A lone tryptophan sits on a helix at the edge of this binding site, which runs across methionine, leucine and charged side chains to a short strand. The target is a plasmid stabilization protein from Hyphomicrobiales, possibly one domain of it, and the binder is a nanobody.

Target: MAEVVYSRQARADMLDVWLWIAETSGATMADTLIERIERRVSMLANHPEMGPVRPEIAEAARVLVSERWLVLYCIDEMLVRIVRVVDGARDLRQIEWSTSGKPAARS

Starting nanobody: QVQLAESGGGLVQPGGSLRLSCSASGGDFDIDYHGWYRQAPGKQRELVASILGFFKPFTNYADSVKGRFTISRDNVEKRVYLEMNNLKPEDTAVYYCNAYEDDERYWGQGTQVTVSS

Predicted complex (target, then binder):
């Protein structure tokens, strides 16, 4: 079983997604859709490679699709780190891929 | 700066139960990830239970502990628990609490669990 964690930027992305949905469709829908994203992300604990590699984003990049959103993540041994959560209509090559997490992301 | 402290370990007979506790201090308690790990002598540290989520936490368990162990959080007491039931000799290990916040990982010092008849 792998660890699954959100980076600081991915946490910010999730809040932005929630706020956008809440403004356009209401808080109940925002809670529901965010919960679906979180459920998909939690499955990576047992299936870390379920998202295909996407080297056009970054060498270690993988993408997990959750309805209209894309969860960008990488795997380092037994650590799955969620790097970004973005709208699926975006050009993925223009998304800033940052490994700016602290060096102690693994023990 | 988050600091973690484990308690609740000890010696128990096979089939027994223990509840481990992990207290967190220093940071905000809105940490979205907590994990319980264990390390037996001569083995690598392994994740046995985790809890993750911003709005609705999701739990995951290693196959070896499913149905016997339960991770939970108590926001009032600012604690994370591992309830261990039907303990077996192979559960003997040092158990560590872990949290991930703001791109930093935090570990407790560990608590010994020994399952022996």
């Amino acid at each position: 079983m792998a660890e699954v964690v959100y980076s600081r930027q991915a946490r910010a992305d999730m809040l932005d997604v929630w706020l956008w949905i809440a403004e356009t469709s209401g808080a109940t829908m925002a809670d529901t859709l965010i919960e679906r994203i979180e459920r998909r992300v939690s499955m990576l604990a047992n299936h870390p490679e379920m998202g295909p590699v996407r080297p056009e984003i970054a060498e270690a990049a993988r993408v997990l699709v959750s309805e209209r959103w894309l969860v960008l993540y990488c795997i380092d041994e037994m650590l799955v780190r969620i790097v970004r959560v973005v709208d699926g209509a975006r050009d993925l090559r223009q998304i800033e891929w940052s490994t700016s997490g602290k060096p102690a992301a693994r023990s | 700066q988050v600091q973690l402290a484990e308690s609740g370990g000890g010696l128990v007979q096979p089939g027994g139960s223990l509840r481990l506790s992990c207290s967190a201090s220093g940071g905000d308690f809105d940490i979205d990830y907590h994990g319980w790990y264990r390390q037996a002598p001569g083995k690598q540290r392994e994740l046995v239970a985790s809890i993750l989520g911003f709005f609705k936490p999701f739990t995951n368990y290693a196959d070896s502990v499913k149905g016997r162990f339960t991770i939970s959080r108590d926001n009032v007491e600012k604690r994370v628990y591992l309830e261990m039931n039907n303990l077996k000799p192979e559960d003997t290990a040092v158990y560590y609490c872990n949290a991930y916040e703001d791109d930093e990982r935090y570990w407790g010092q560990g608590t010994q669990v020994t399952v022996s008849s």

Structures and outcomes alike are computed, so a prediction settles each comparison without any experiment. Numbering is sequential along each chain. All substitutions are in the binder, and each variant is built from and compared with the best design so far.

## Valine at 100

What does Tyr100Val do in CDR3? It underperforms in silico. Valine rests against the target's Val5, as tyrosine does, so that contact does not explain the result. Elsewhere some packing is gained, while the binder's Tyr33, Leu47 and Phe58 lose touch with the target's Val4, Glu3 and Glu35, respectively. Tyr100 stays.

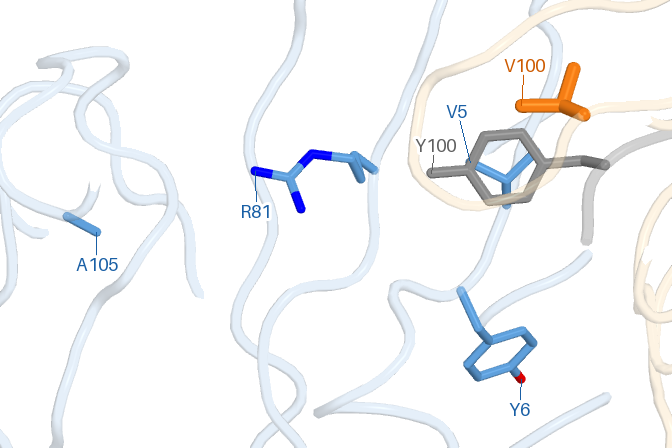
Tyr100Val near the target's Val5, Tyr6 and Arg81, with the old side chain gray, the new one orange and target residues blue. Each close-up shows one of several predicted models, with close polar atoms joined by dashes; a bond that most other predictions lack is treated as absent in the text.

## Leucine at 54

How does Phe54Leu fare in CDR2? Predicted affinity increases, and Leu54 is carried forward. Leucine keeps the ring's packing against the target's Tyr6, Arg11 and Met14 and the backbone hydrogen bond to Glu38, giving up only the packing on Glu38. The binder's neighboring Phe55 now reaches the target's Leu15. A smaller hydrophobic side chain may let the loop settle more snugly.

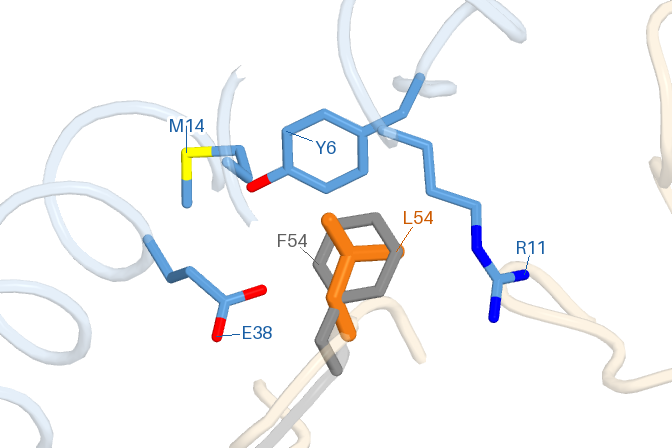
Phe54Leu with the target's Tyr6, Arg11, Met14 and Glu38.

## Positions 56 and 103

What follows from Lys56Asp in CDR2 with Asp103Ile in CDR3? The variant is a far poorer predicted binder and is dropped. The model cannot place it reliably on the target. Before the change, Lys56 forms a salt bridge with the target's Glu35, and Asp103 forms one with Arg81. Putting an acid beside a glutamate and removing arginine's partner could both hurt, but their effects cannot be separated.

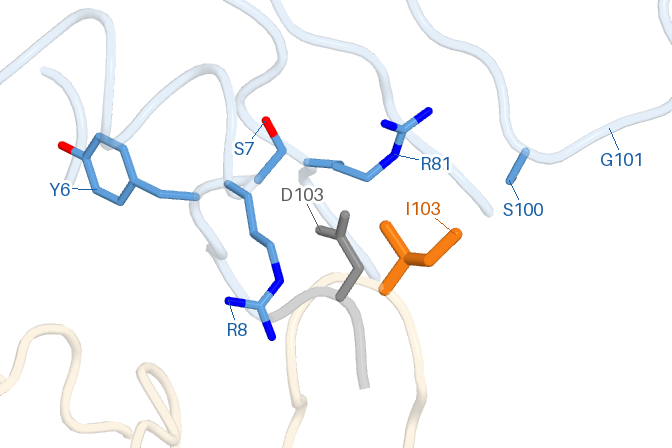
Asp103Ile near the target's Ser7, Arg8 and Arg81.

## Tyrosines in CDR2

How do Ser50Tyr and Leu54Tyr perform together? The pair is computed to be unfavorable and is not kept. Where serine only grazes the target's Met1, Tyr50 lies along Met1, Ala2 and Glu3 and hydrogen-bonds to the backbone of Ala2 and Val4. However, Tyr54 holds none of leucine's contacts, and the binder's Phe55 leaves the target's Leu15, Trp18 and Ile34. Gains along the strand apparently fail to offset losses on the helices.

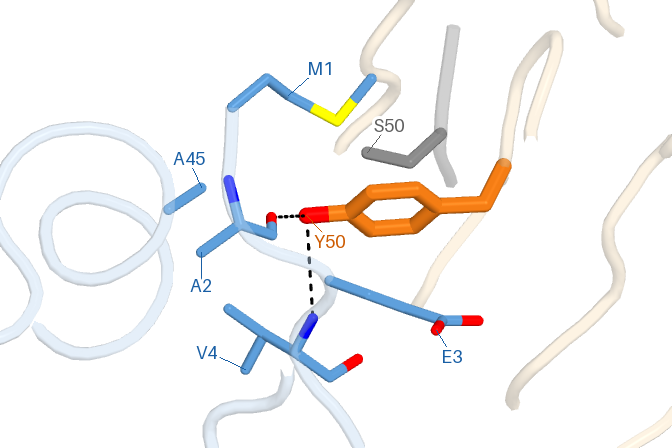
Ser50Tyr with the target's Met1, Ala2, Glu3 and Val4.

## Asparagine at 103

What is the effect of Asp103Asn? Predicted affinity decreases, so Asp103 remains. Aspartate makes a salt bridge with the target's Arg81 and a hydrogen bond to the backbone of Arg8. Asparagine still touches and hydrogen-bonds to Arg81, but loses the charge pairing and the Arg8 bond. Since the shapes are so similar, the negative charge probably matters near these arginines.

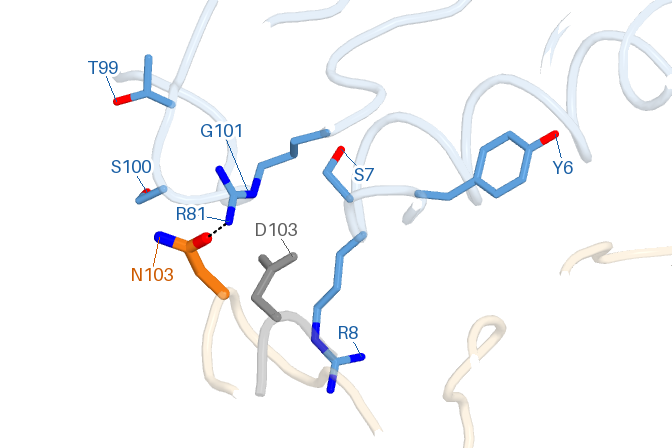
Asp103Asn near the target's Arg8 and Arg81.

## Positions 32 and 54

What happens when Asp32Leu in CDR1 accompanies Leu54Phe? The variant is expected to be a weaker binder and is set aside. Leu32 leans on the target's Tyr6 and Arg11 but cannot form aspartate's salt bridge with Arg11. Phe54 retains only its backbone hydrogen bond to the target's Glu38, and the binder's Phe55 loses the target's Leu15. The return to phenylalanine undoes an earlier gain, so the cost of Leu32 itself is unclear.

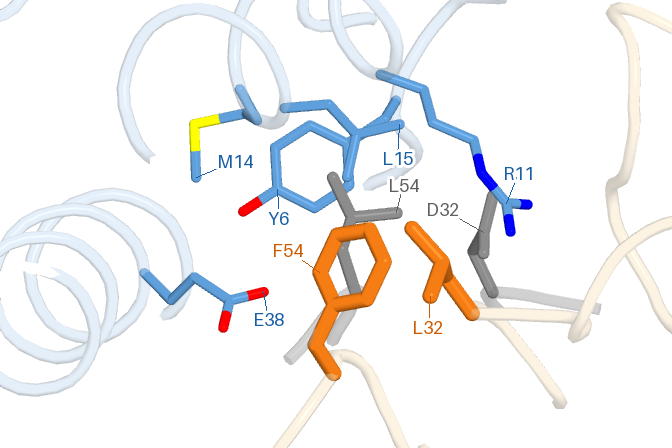
Leu54Phe and Asp32Leu with the target's Tyr6, Arg11, Met14 and Glu38.

## Positions 33 and 100

Where do Tyr33Leu in CDR1 and Tyr100Asp lead? Predicted affinity is about the same, and neither is adopted. Leu33 gives up tyrosine's packing on the target's Glu3 and Val5. Asp100 only brushes the target's Val5 and Arg81, which tyrosine respectively rests on and hydrogen-bonds to. New contacts may compensate: the binder's His34 meets the target's Val5, and the binder's Leu52 reaches the target's Val41 and Ser42.

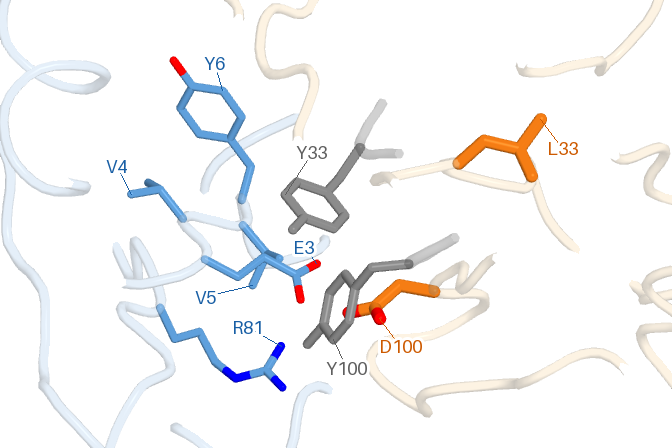
Tyr100Asp and Tyr33Leu with the target's Glu3, Val5 and Arg81.

## Positions 56 and 100

How does Lys56Asn with Tyr100Phe compare? It performs much the same in silico, leaving the best design so far unchanged. Asn56 loses the salt bridge to the target's Glu35, but adds a hydrogen bond to Glu38 and no longer holds a positive charge near Arg39. Phe100 stays on the target's Val5, without the hydroxyl to bond to Arg81. These trades may roughly cancel.

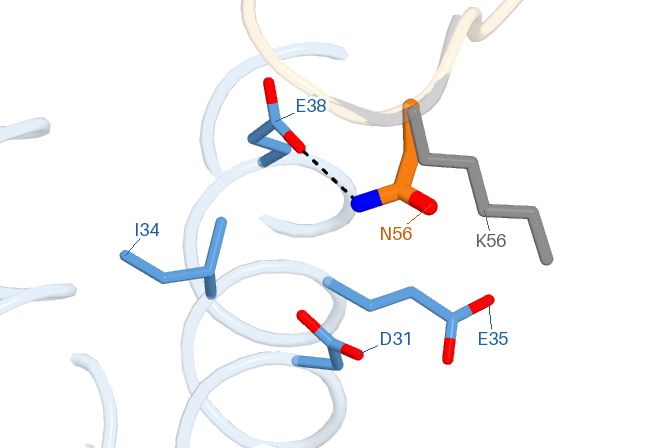
Lys56Asn near the target's Glu35 and Glu38.

## Positions 52 and 58

What comes of Leu52Val and Phe58Ile in CDR2? This variant underperforms in silico and is discarded. Val52 still touches the target's Tyr6 but no longer Val4. Ile58 keeps the target's Glu38, Arg39 and Ser42 but loses Glu35. Both replacements are smaller and branch close to the backbone, so reduced reach is a plausible cause, though neither can be blamed alone.

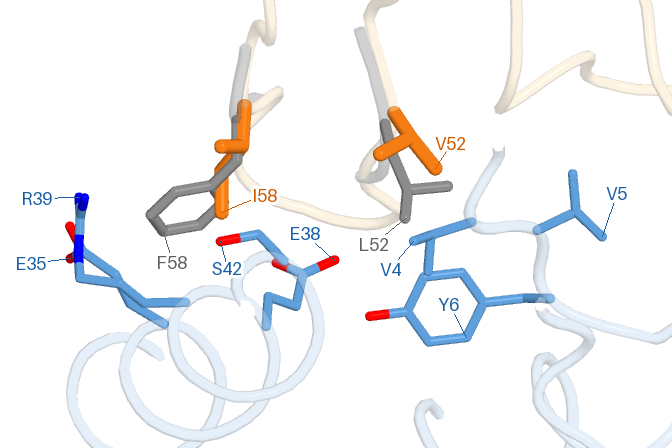
Phe58Ile and Leu52Val with the target's Val4, Tyr6, Glu35, Glu38, Arg39 and Ser42.

## Alanine at 54

What does Leu54Ala do? It gives a poorer predicted binder, so leucine stays. Alanine has no lasting contact with the target's Tyr6, Arg11 or Met14, and the binder's backbone at 54, 55 and 56 stops bonding to the target's Glu38. Together with the phenylalanine result, this suggests a size preference: a methyl group is too little, and leucine fits better than a ring.

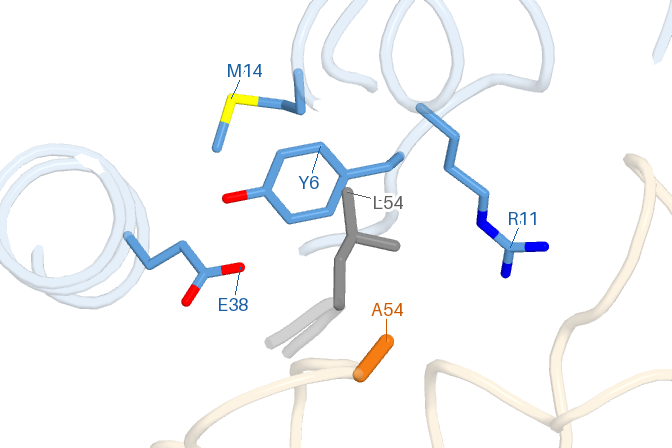
Leu54Ala with the target's Tyr6, Arg11, Met14 and Glu38.

## Valine at 58

How does Phe58Val fare? Predicted affinity decreases, and Phe58 is retained. The ring spans the target's Glu35, Glu38, Arg39 and Ser42, whereas valine reaches only Ser42. The binder's framework Asn60 also loses a hydrogen bond to the target's Asn46, as in the Ile58 variant. Long charged side chains have nonpolar stems, and a broad ring probably covers them better.

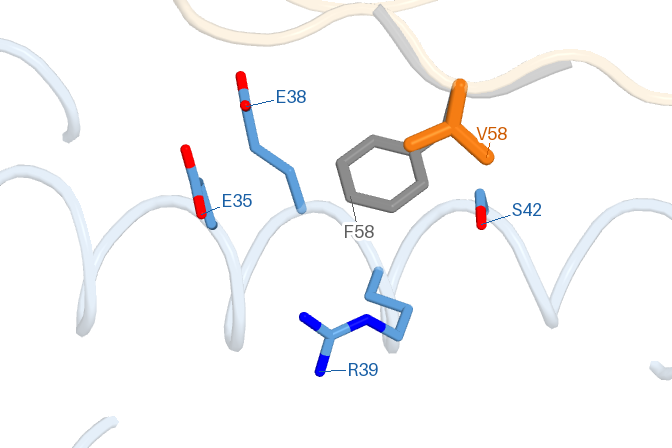
Phe58Val with the target's Glu35, Glu38, Arg39 and Ser42.

## Positions 54 and 105

What results from Leu54Ser with Arg105His in CDR3? The combination is computed to be strongly unfavorable and is dropped. No dependable bound arrangement emerges. Small, polar serine is unlikely to replace leucine against the target's Tyr6, Arg11 and Met14. Histidine, shorter and mostly neutral, is a poor stand-in for arginine's salt bridge to the target's Glu3. Either or both could be responsible.

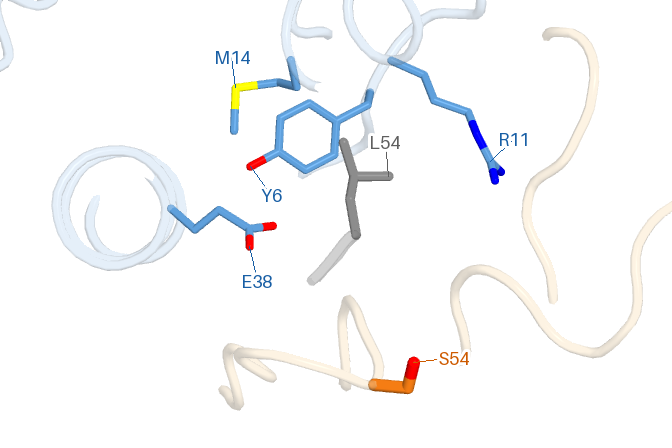
Leu54Ser, with the variant laid onto the earlier design's pose, near the target's Tyr6, Arg11, Met14 and Glu38.

## Positions 30 and 55

What do Asp30Glu in CDR1 and Phe55Ile in CDR2 change? Predicted affinity holds roughly level, and neither is kept. Glu30 preserves the salt bridge to the target's Arg11 and adds packing against it. Ile55 stays on the target's Ile34 but trades Met14, Leu15 and Trp18 for Asp31 and Glu35. The binder's Lys56 loses its salt bridge, along with its closeness to the target's like-charged Arg39. In this pairing, contact with Trp18 appears dispensable.

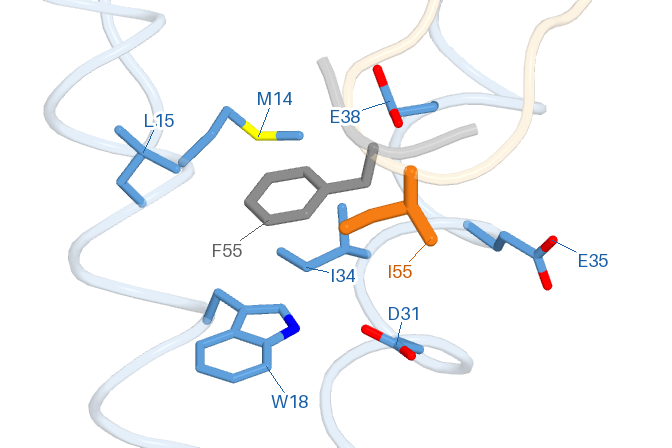
Phe55Ile with the target's Met14, Leu15, Trp18, Asp31, Ile34 and Glu35.

## Positions 34 and 56

How does His34Phe in CDR1 perform with Lys56Ser? The pair outperforms in silico, and both are carried forward. Neither side chain at 34 makes sustained contact with the target. Ser56 keeps the backbone hydrogen bond to the target's Glu38, shedding both the Glu35 salt bridge and the positive charge near Arg39. The binder's Phe55 gains packing on the target's Glu38. Less repulsion may help, but Asn56 also removes that charge in a variant with no net gain, and Phe34 could act indirectly.

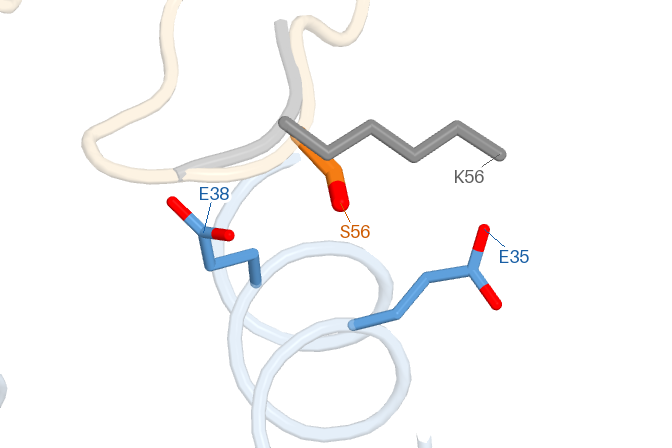
Lys56Ser near the target's Glu35 and Glu38.

## Positions 53 and 100

What is the outcome of Gly53Thr in CDR2 with Tyr100Gln? The variant is expected to be a stronger binder and becomes the best design so far. Gly53 skims the target's Glu38, while Thr53 has no persistent contact. Gln100 rests on the target's Val5, as tyrosine does. Elsewhere, the binder's Asp32 gains packing on the target's Arg11 and the binder's Asn60 adds a hydrogen bond to the target's Ser42, although Leu54 loses its backbone bond. The new side chains' own contacts do not explain the gain.

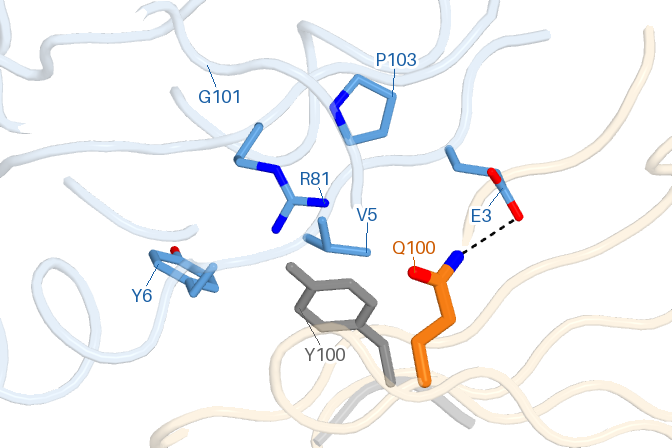
Tyr100Gln near the target's Glu3, Val5 and Arg81.

## Positions 32 and 57

What follows from Asp32Tyr with Pro57Val in CDR2? Predicted affinity decreases sharply, and both are rejected. The model finds no convincing placement for this variant. Tyrosine cannot supply Asp32's salt bridge to the target's Arg11. Pro57 has no regular contact with the target, but its rigid ring may help shape the loop. This pair alone cannot show which loss matters.

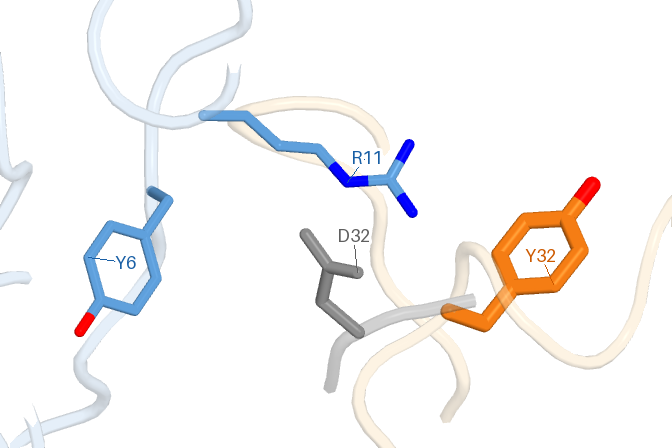
Asp32Tyr, with the variant laid onto the earlier design's pose, near the target's Tyr6 and Arg11.

## Tyrosine at 32

What does Asp32Tyr do by itself? It is a far poorer predicted binder, so Asp32 stays. Aspartate lies against the target's Arg11 and pairs with its charge, while tyrosine makes no stable target contact. A new salt bridge from the binder's Glu101 to the target's Arg8 does not make up the difference. This substitution suffices for a large drop without Pro57Val, probably through lost charge and added bulk.

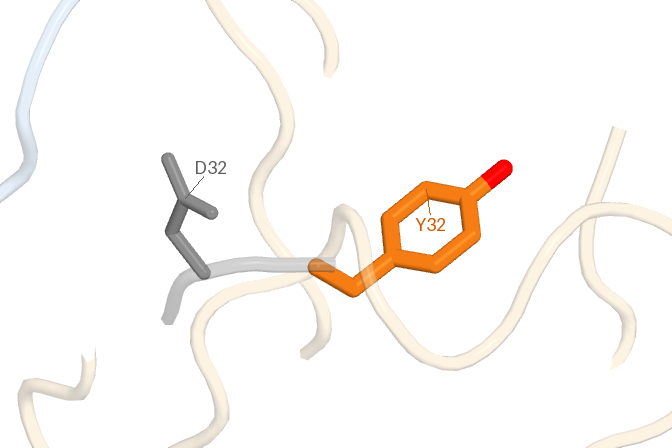
Asp32Tyr, with the old binder laid onto the new pose and no target residue close enough to be drawn.

## What the predictions favor

The best design overall carries His34Phe, Gly53Thr, Phe54Leu, Lys56Ser and Tyr100Gln. It far outperforms the start in silico, and its interface is predicted with confidence.

Final nanobody: QVQLAESGGGLVQPGGSLRLSCSASGGDFDIDYFGWYRQAPGKQRELVASILTLFSPFTNYADSVKGRFTISRDNVEKRVYLEMNNLKPEDTAVYYCNAQEDDERYWGQGTQVTVSS

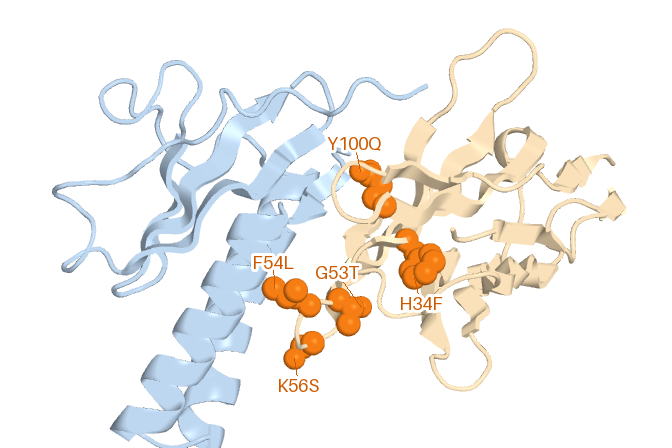
The whole final complex, with the target pale blue, the binder pale orange and side chains that differ from the start as orange spheres.

On the target's helices, the predictions favor well-sized hydrophobic side chains from CDR2. Leucine at 54 fits against the target's Tyr6, Arg11 and Met14, and a broad ring at 58 covers Glu35, Glu38, Arg39 and Ser42. Phenylalanine at 55 reaches the target's Leu15, Trp18 and Ile34, though isoleucine is tolerated alongside Glu30. Neutral serine suits 56, at least when paired with Phe34.

Around this core, the predictions favor acids at binder positions 32 and 103, near the target's Arg11 and Arg81. The target's Glu3 is met by the binder's Arg105 and Tyr37, and the binder's Leu52 lies on the target's Val4 and Tyr6, although none of these is tested alone. Position 100, over the target's Val5, needs no ring: glutamine serves there in combination with Thr53.

The clearest things to avoid, by these predictions, are tyrosine at 32, alanine or a return to phenylalanine at 54, valine at 58 or 100, and neutralizing the acid at 103.